User: The target is a 2Fe-2S ferredoxin from Pseudomonadota.

Target sequence: MTKARLTDSDPSPGEIDSRSAPDQNSSMNQPVIKPEIGHYRRHLLVCTGTRCTRDGQSQLLFDSLGDKFKAAGLHEGAMRVKRSRVSCFAACKGGPILCVQPDGVWYYNVTPENMDRIVDRHLVNGQVVEDLVFHRGPACGVPEGNGDAG

Starting binder: SSKNITINVGTYIEIEGIWYLMVEINIHDDNSDSDPDAGFAVLIPDPEEFLGITPKEAREKLAEYGLEDEVLDLLSEDNLQEMLDQIQAVINS

Folding the sequences together gives this model.
Amino acid sequence: MTKARLTDSDPSPGEIDSRSAPDQNSSMNQPVIKPEIGHYRRHLLVCTGTRCTRDGQSQLLFDSLGDKFKAAGLHEGAMRVKRSRVSCFAACKGGPILCVQPDGVWYYNVTPENMDRIVDRHLVNGQVVEDLVFHRGPACGVPEGNGDAG
Amino acid sequence: SSKNITINVGTYIEIEGIWYLMVEINIHDDNSDSDPDAGFAVLIPDPEEFLGITPKEAREKLAEYGLEDEVLDLLSEDNLQEMLDQIQAVINS
């Protein structure tokens, strides 16, 4: 049996963490945040908890993302998008709900058709789908000087 | 317990004024058919609760934060210890 590959000896360009942050003044200029090497541009967090979906709609959405990302060129390379299921949150109205990191954009009512809009506009072209946004958090790391936030 | 599991801790996520430490858990099968970009995340509102505890206690807390039993059962004690070490490193820096 091959050894587990739990380590990724990354020659990362440096390490940045934001964890010294959420004190009072921590919202000011945080230490420089630098994404870890992982060869991905964005990370989607999809709420699949039972409180967010009644008919498994969020899980079906999550399961569809691999094919959608492949079709849009988001499954590898510089624009690679990772996705993770999260069992959620107290605030599950208007699901399915997901968040796009590091942009800090939270979308609701993410039907399959709306997910296609998010893929085309936001994930490929960097343009937030404004009518689907219900929250913007400032918290995600800022990768570069040319943010994609709308 | 011999699965390839990657655990990454280091990003805080804000939701409605509350900051959570994100623990990413990625499970990689030996077959390359599984999608390596599909993973799990747990949002931890009080990372200091994870300092000084055992892997068994960590498993219980992850379940409390909603990690599914199927994923929990795949995490070895070594995986849980690695998570605890990363959480400690984040808090200590």
């Amino acid at each position: 049996m091959t050894k587990a590959r739990l380590t990724d000896s990354d020659p990362s360009p440096g390490e940045i963490d934001s964890r010294s942050a959420p004190d009072q003044n921590s919202s000011m200029n945080q230490p420089v945040i630098k994404p870890e090497i992982g060869h991905y541009r964005r990370h989607l967090l999809v709420c699949t908890g039972t409180r967010c979906t009644r008919d498994g709609q969020s899980q079906l959405l999550f399961d569809s993302l691999g094919d959608k990302f492949k079709a849009a060129g988001l499954h590898e390379g510089a624009m690679r998008v990772k996705r993770s299921r999260v069992s959620c949150f107290a605030a599950c109205k208007g699901g399915p709900i997901l968040c796009v990191q590091p942009d800090g954009v939270w979308y609701y009512n993410v039907t399959p058709e709306n997910m296609d809009r998010i893929v085309d506009r936001h994930l490929v072209n960097g343009q937030v789908v404004e009518d689907l946004v219900f929250h913007r958090g400032p918290a995600c790391g800022v990768p570069e000087g040319n943010g994609d936030a709308g | 317990s011999s699965k390839n599991i990657t655990i990454n801790v280091g990003t805080y996520i804000e939701i409605e004024g509350i900051w959570y430490l994100m623990v990413e858990i990625n499970i990689h099968d030996d077959n390359s058919d599984s999608d390596p970009d599909a993973g799990f995340a747990v949002l931890i509102p009080d990372p200091e609760e994870f300092l000084g505890i055992t892997p068994k206690e960590a498993r219980e807390k992850l379940a409390e934060y909603g990690l599914e039993d199927e994923v929990l059962d795949l995490l070895s004690e070594d995986n849980l210890q690695e998570m605890l070490d990363q959480i400690q490193a984040v808090i200590n820096s």

All structures and binding effects discussed here are computed predictions, and none has been measured.

What does D37→K do in the binder?

Expert: The design ranks far worse than the start. In its loop, binder D37 forms a salt bridge with target R80, rests against K82 and shares a backbone hydrogen bond with R83. Lysine keeps no lasting contact, and the binder shifts, with its D35 now pairing with R80. These basic target residues probably repel the added positive charge. The start remains the running best.

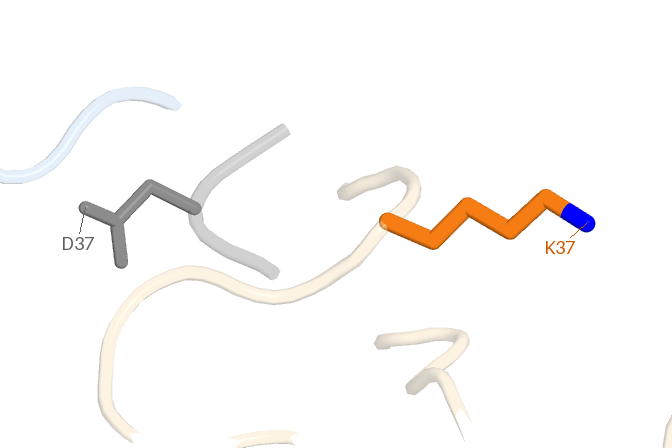
Binder D37→K, with the old side chain gray and the new one orange; target residues, blue in these close-ups, are too distant to appear here. In every panel, a dashed line is a polar contact in that particular model; the text follows the consensus of the predictions, so the two can differ.

User: What about L43→M, in the binder's fourth strand?

Expert: It ranks about the same. Leucine lies against target V86 and F89, while the more flexible methionine only grazes them and C88. The binder moves and gains contacts from its N4 to target P35 and its T11 to target C140, which may offset the looser fit. L43 stays.

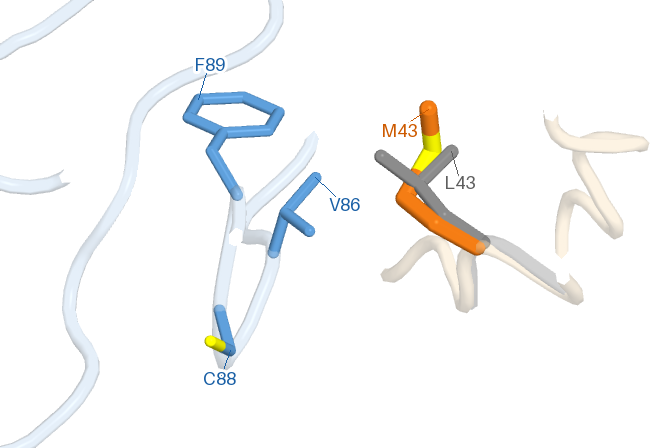
Binder L43→M beside target V86, C88 and F89.

User: And F40→D, on the same strand?

Expert: This design ranks better and becomes the running best. Phenylalanine leans on target R85, whereas aspartate forms a salt bridge with it. As the binder resettles, it loses its E68 salt bridge to R85, its G66 backbone hydrogen bond to target S87 and its L43 contact with target V86. Pairing with the arginine directly from the strand seems to outweigh those losses.

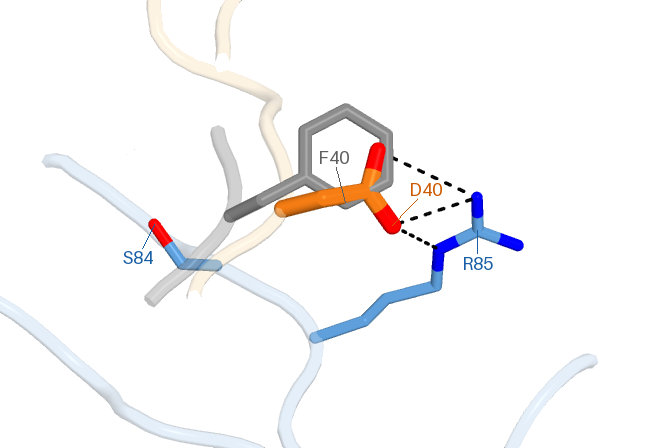
Binder F40→D beside target S84 and R85.

User: With D40 in place, how does G39→V fare?

Expert: Far worse than the running best, so glycine stays. Binder G39 makes backbone hydrogen bonds with target R83 and R85, joining the fourth strand to a target strand. With valine, the prediction finds no reliable binding arrangement, so there are no new contacts to interpret. A side chain branching so near the backbone may crowd the pairing.

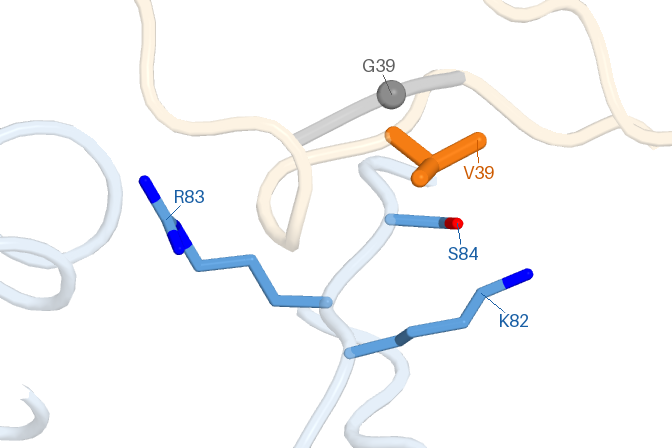
Binder G39→V, laid onto the earlier design's pose, beside target K82, R83 and S84.

User: What happens with Y12→W, in the second strand?

Expert: The ranking is essentially unchanged. Although the binder shifts, neither ring makes a consistent contact with the target, so the larger one appears to have nothing to add. Y12 is kept.

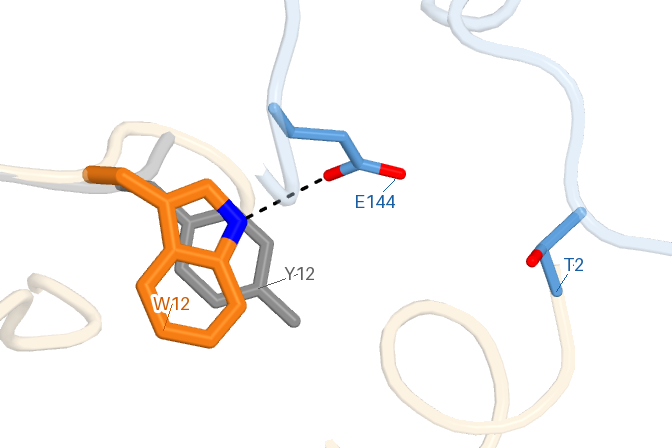
Binder Y12→W with target T2 and E144.

User: How does D37→N compare?

Expert: It ranks level with the running best. Asparagine gives up the salt bridge to target R80 and the contact with K82, but hydrogen-bonds to R80 and the H75 backbone, and retains the backbone bond to R83. A negative charge therefore looks dispensable here, and lysine's penalty more likely reflects its positive charge. D37 remains.

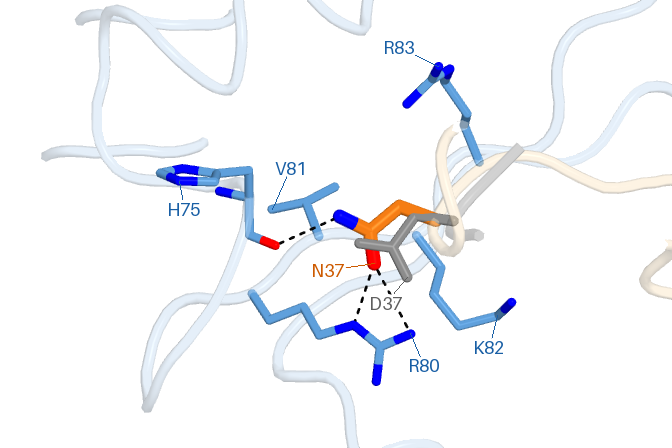
Binder D37→N among target H75, R80, V81, K82 and R83.

User: What about G10→A, in a binder loop?

Expert: Its rank hardly moves. Glycine only brushes target A4, and alanine has no regular partner. The binder adjusts so that its I13 meets target W106, with no evident benefit. The substitution is not carried forward.

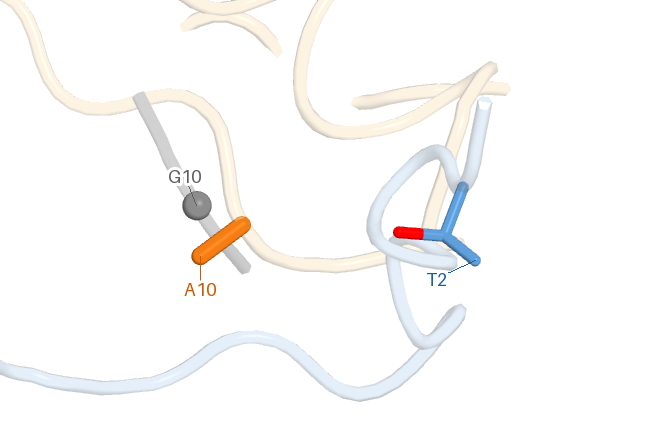
Binder G10→A near target T2.

User: And G39→W?

Expert: That design ranks worse. Tryptophan preserves the backbone bonds to target R83 and R85 and lies against I37, K82, R83 and S84. In the altered pose, binder E24 gains hydrogen bonds to target H43 and S84, and binder L43 regains target V86, while binder D37 no longer nestles against R80. These mostly added contacts do not explain the drop. Taken with valine, it suggests that the strands pair best without a bulky side chain here, and G39 stays.

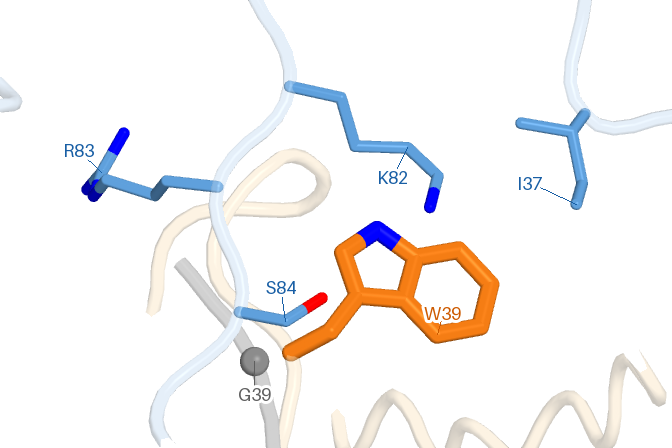
Binder G39→W beside target I37, K82, R83 and S84.

User: What does I15→F do, in the second strand?

Expert: It ranks better, giving a new running best that carries both D40 and F15. Isoleucine contacts only target W106. With the binder repositioned, phenylalanine also reaches A90, A91, F134 and H135. Its broad, nonpolar ring probably covers this patch of aromatic and small side chains more fully.

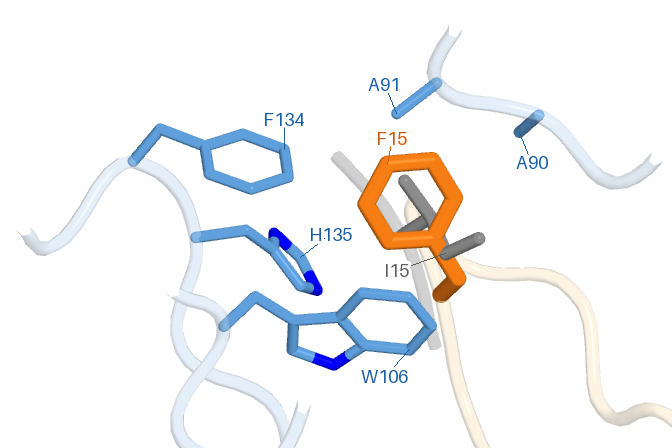
Binder I15→F against target A90, A91, W106, F134 and H135.

User: What if that position goes on to F15→Y?

Expert: There is no real change in rank. Tyrosine retains target W106, F134 and H135 but loses A90 and A91, and binder T6 leaves target P35. The shared ring seems to do enough, with no apparent gain from the hydroxyl. F15 is retained.

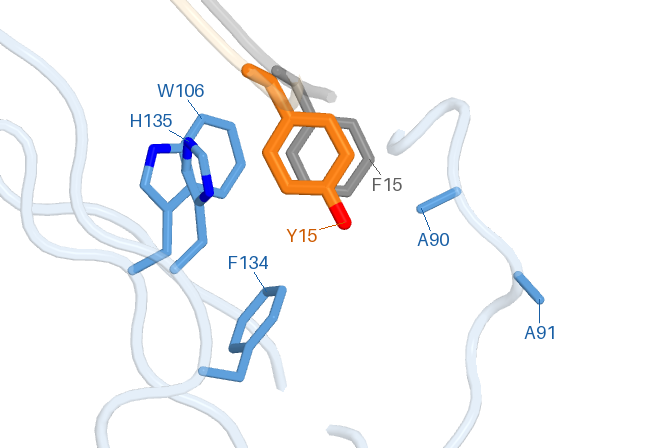
Binder F15→Y with target A90, A91, W106, F134 and H135.

User: And F15→Q?

Expert: Glutamine ranks worse, so F15 stays. The binder shifts, and of the patch phenylalanine covers, only target W106 remains in contact. A flexible side chain ending in a polar amide is probably a poor match for this largely hydrophobic surface.

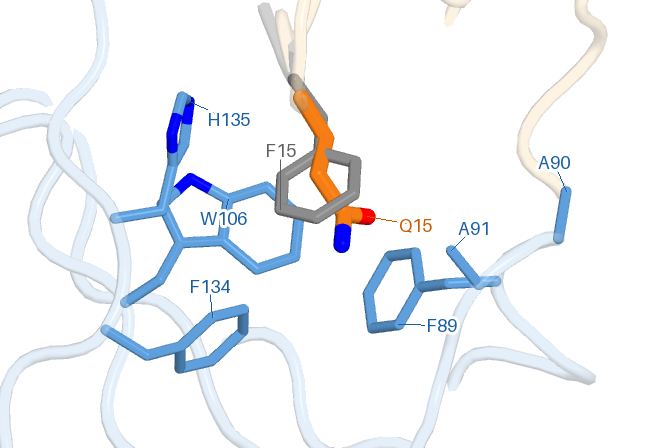
Binder F15→Q with target F89, A90, A91, W106, F134 and H135.

User: How does the loop substitution D35→L fare?

Expert: It ranks on a par with the running best. Aspartate's salt bridge to target R83 gives way to leucine contacts with target E36, I37 and R80. Binder N4 picks up target P35, and binder N26 touches target I37 and hydrogen-bonds to K82, while binder D37 loses K82. The exchange appears roughly even, and D35 is kept.

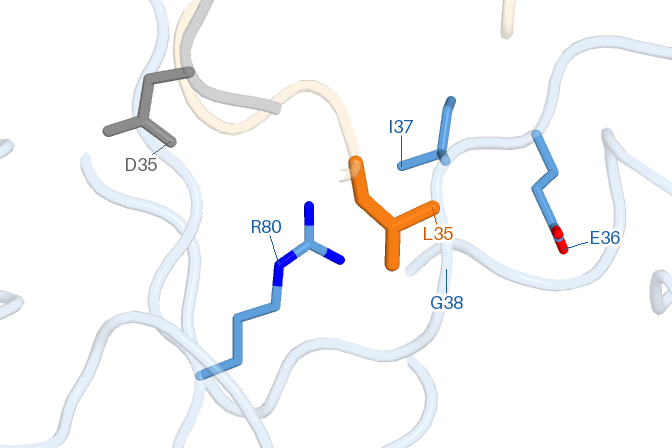
Binder D35→L near target E36, I37, G38 and R80.

User: What about L67→V, in another loop?

Expert: The design ranks neither better nor worse. Leucine has no persistent target contact and valine merely skims target S87, so this position seems peripheral. L67 stays.

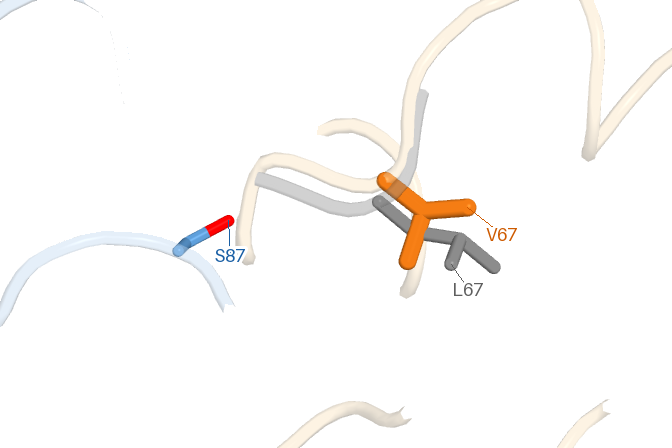
Binder L67→V near target S87.

User: What comes of D37→Y?

Expert: The rank stays about where it is. Tyrosine loses the salt bridge but lies along target I37, G38, Y40, R80 and K82, hydrogen-bonds to the target's G38 backbone and keeps the backbone bond to R83. Binder N26 gains a hydrogen bond to K82, and binder T6 loses target P35. As with asparagine, a neutral side chain seems able to compensate for the missing charge. The running best keeps D37.

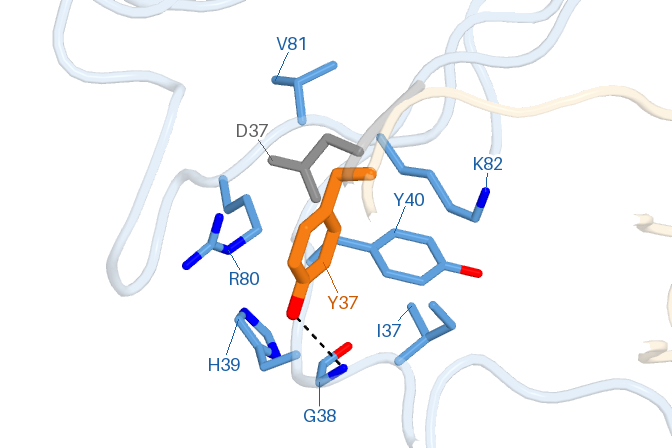
Binder D37→Y beside target I37, G38, H39, Y40, R80, V81 and K82.

User: And G66→D, in a binder loop?

Expert: This ranks much the same. Glycine and aspartate both make only glancing contact with target S87, and the new charge finds no partner. Elsewhere, binder W19 gains target L6 and binder T6 loses target P35. G66 remains.

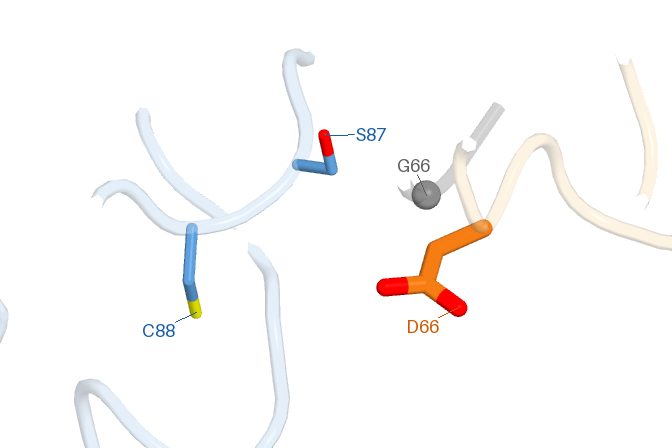
Binder G66→D near target S87 and C88.

User: How about F15→L?

Expert: Leucine ranks about even with phenylalanine. It keeps target W106 and H135 and trades A90, A91 and F134 for F89. Binder E14 gains a backbone hydrogen bond to W106 and binder E16 settles against H135, while the binder's T6 contact with target P35 and E24 salt bridge with target K82 disappear. A ring is apparently not essential. Since isoleucine ranks worse than phenylalanine, shape probably matters as well as hydrophobicity. F15 stays.

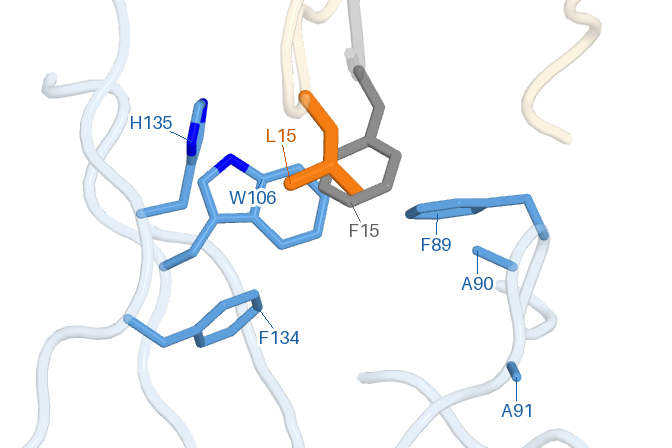
Binder F15→L with target F89, A90, A91, W106, F134 and H135.

User: Which design is best overall?

Expert: The one combining F40→D and I15→F. It ranks far better than the start, and its interface is predicted with confidence.

Final sequence: SSKNITINVGTYIEFEGIWYLMVEINIHDDNSDSDPDAGDAVLIPDPEEFLGITPKEAREKLAEYGLEDEVLDLLSEDNLQEMLDQIQAVINS

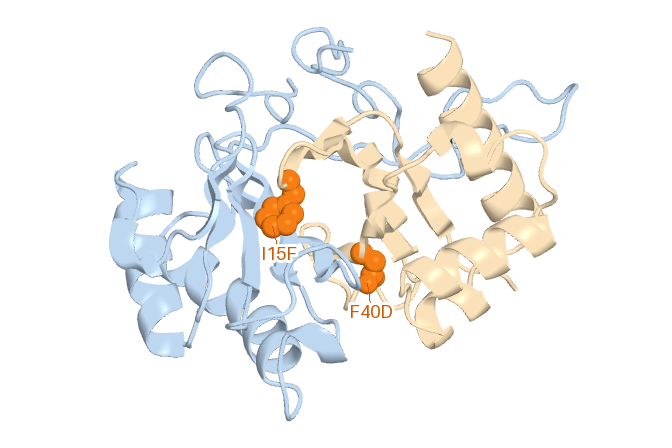
The final complex, with the target pale blue, the binder pale orange and the side chains that differ from the start as orange spheres.

User: What does this target want from a binder?

Expert: The predictions favor a binder strand paired with the target's backbone at R83 and R85, through binder G39 and A41 and the adjoining loop's D37. Glycine is preferred at binder position 39, and an acidic side chain at position 40 suits target R85, which binder E70 also pairs with. Binder D35 and D37 complement the basic R83 and R80, though leucine at 35, or asparagine or tyrosine at 37, serves about as well.

They also favor a well-fitting hydrophobic side chain at binder position 15 against the patch around target W106 and H135, with phenylalanine, tyrosine and leucine ranking alike. Binder L43 covers target V86 and F89, and methionine is tolerated there. Binder I13 and M22 meet target L45, and binder A38 meets target F62, but these positions are untested. The substitutions tried at binder positions 10, 12, 66 and 67 matter little.

The choices to avoid, by these predictions, are lysine at binder position 37, valine or tryptophan at 39, and glutamine at 15.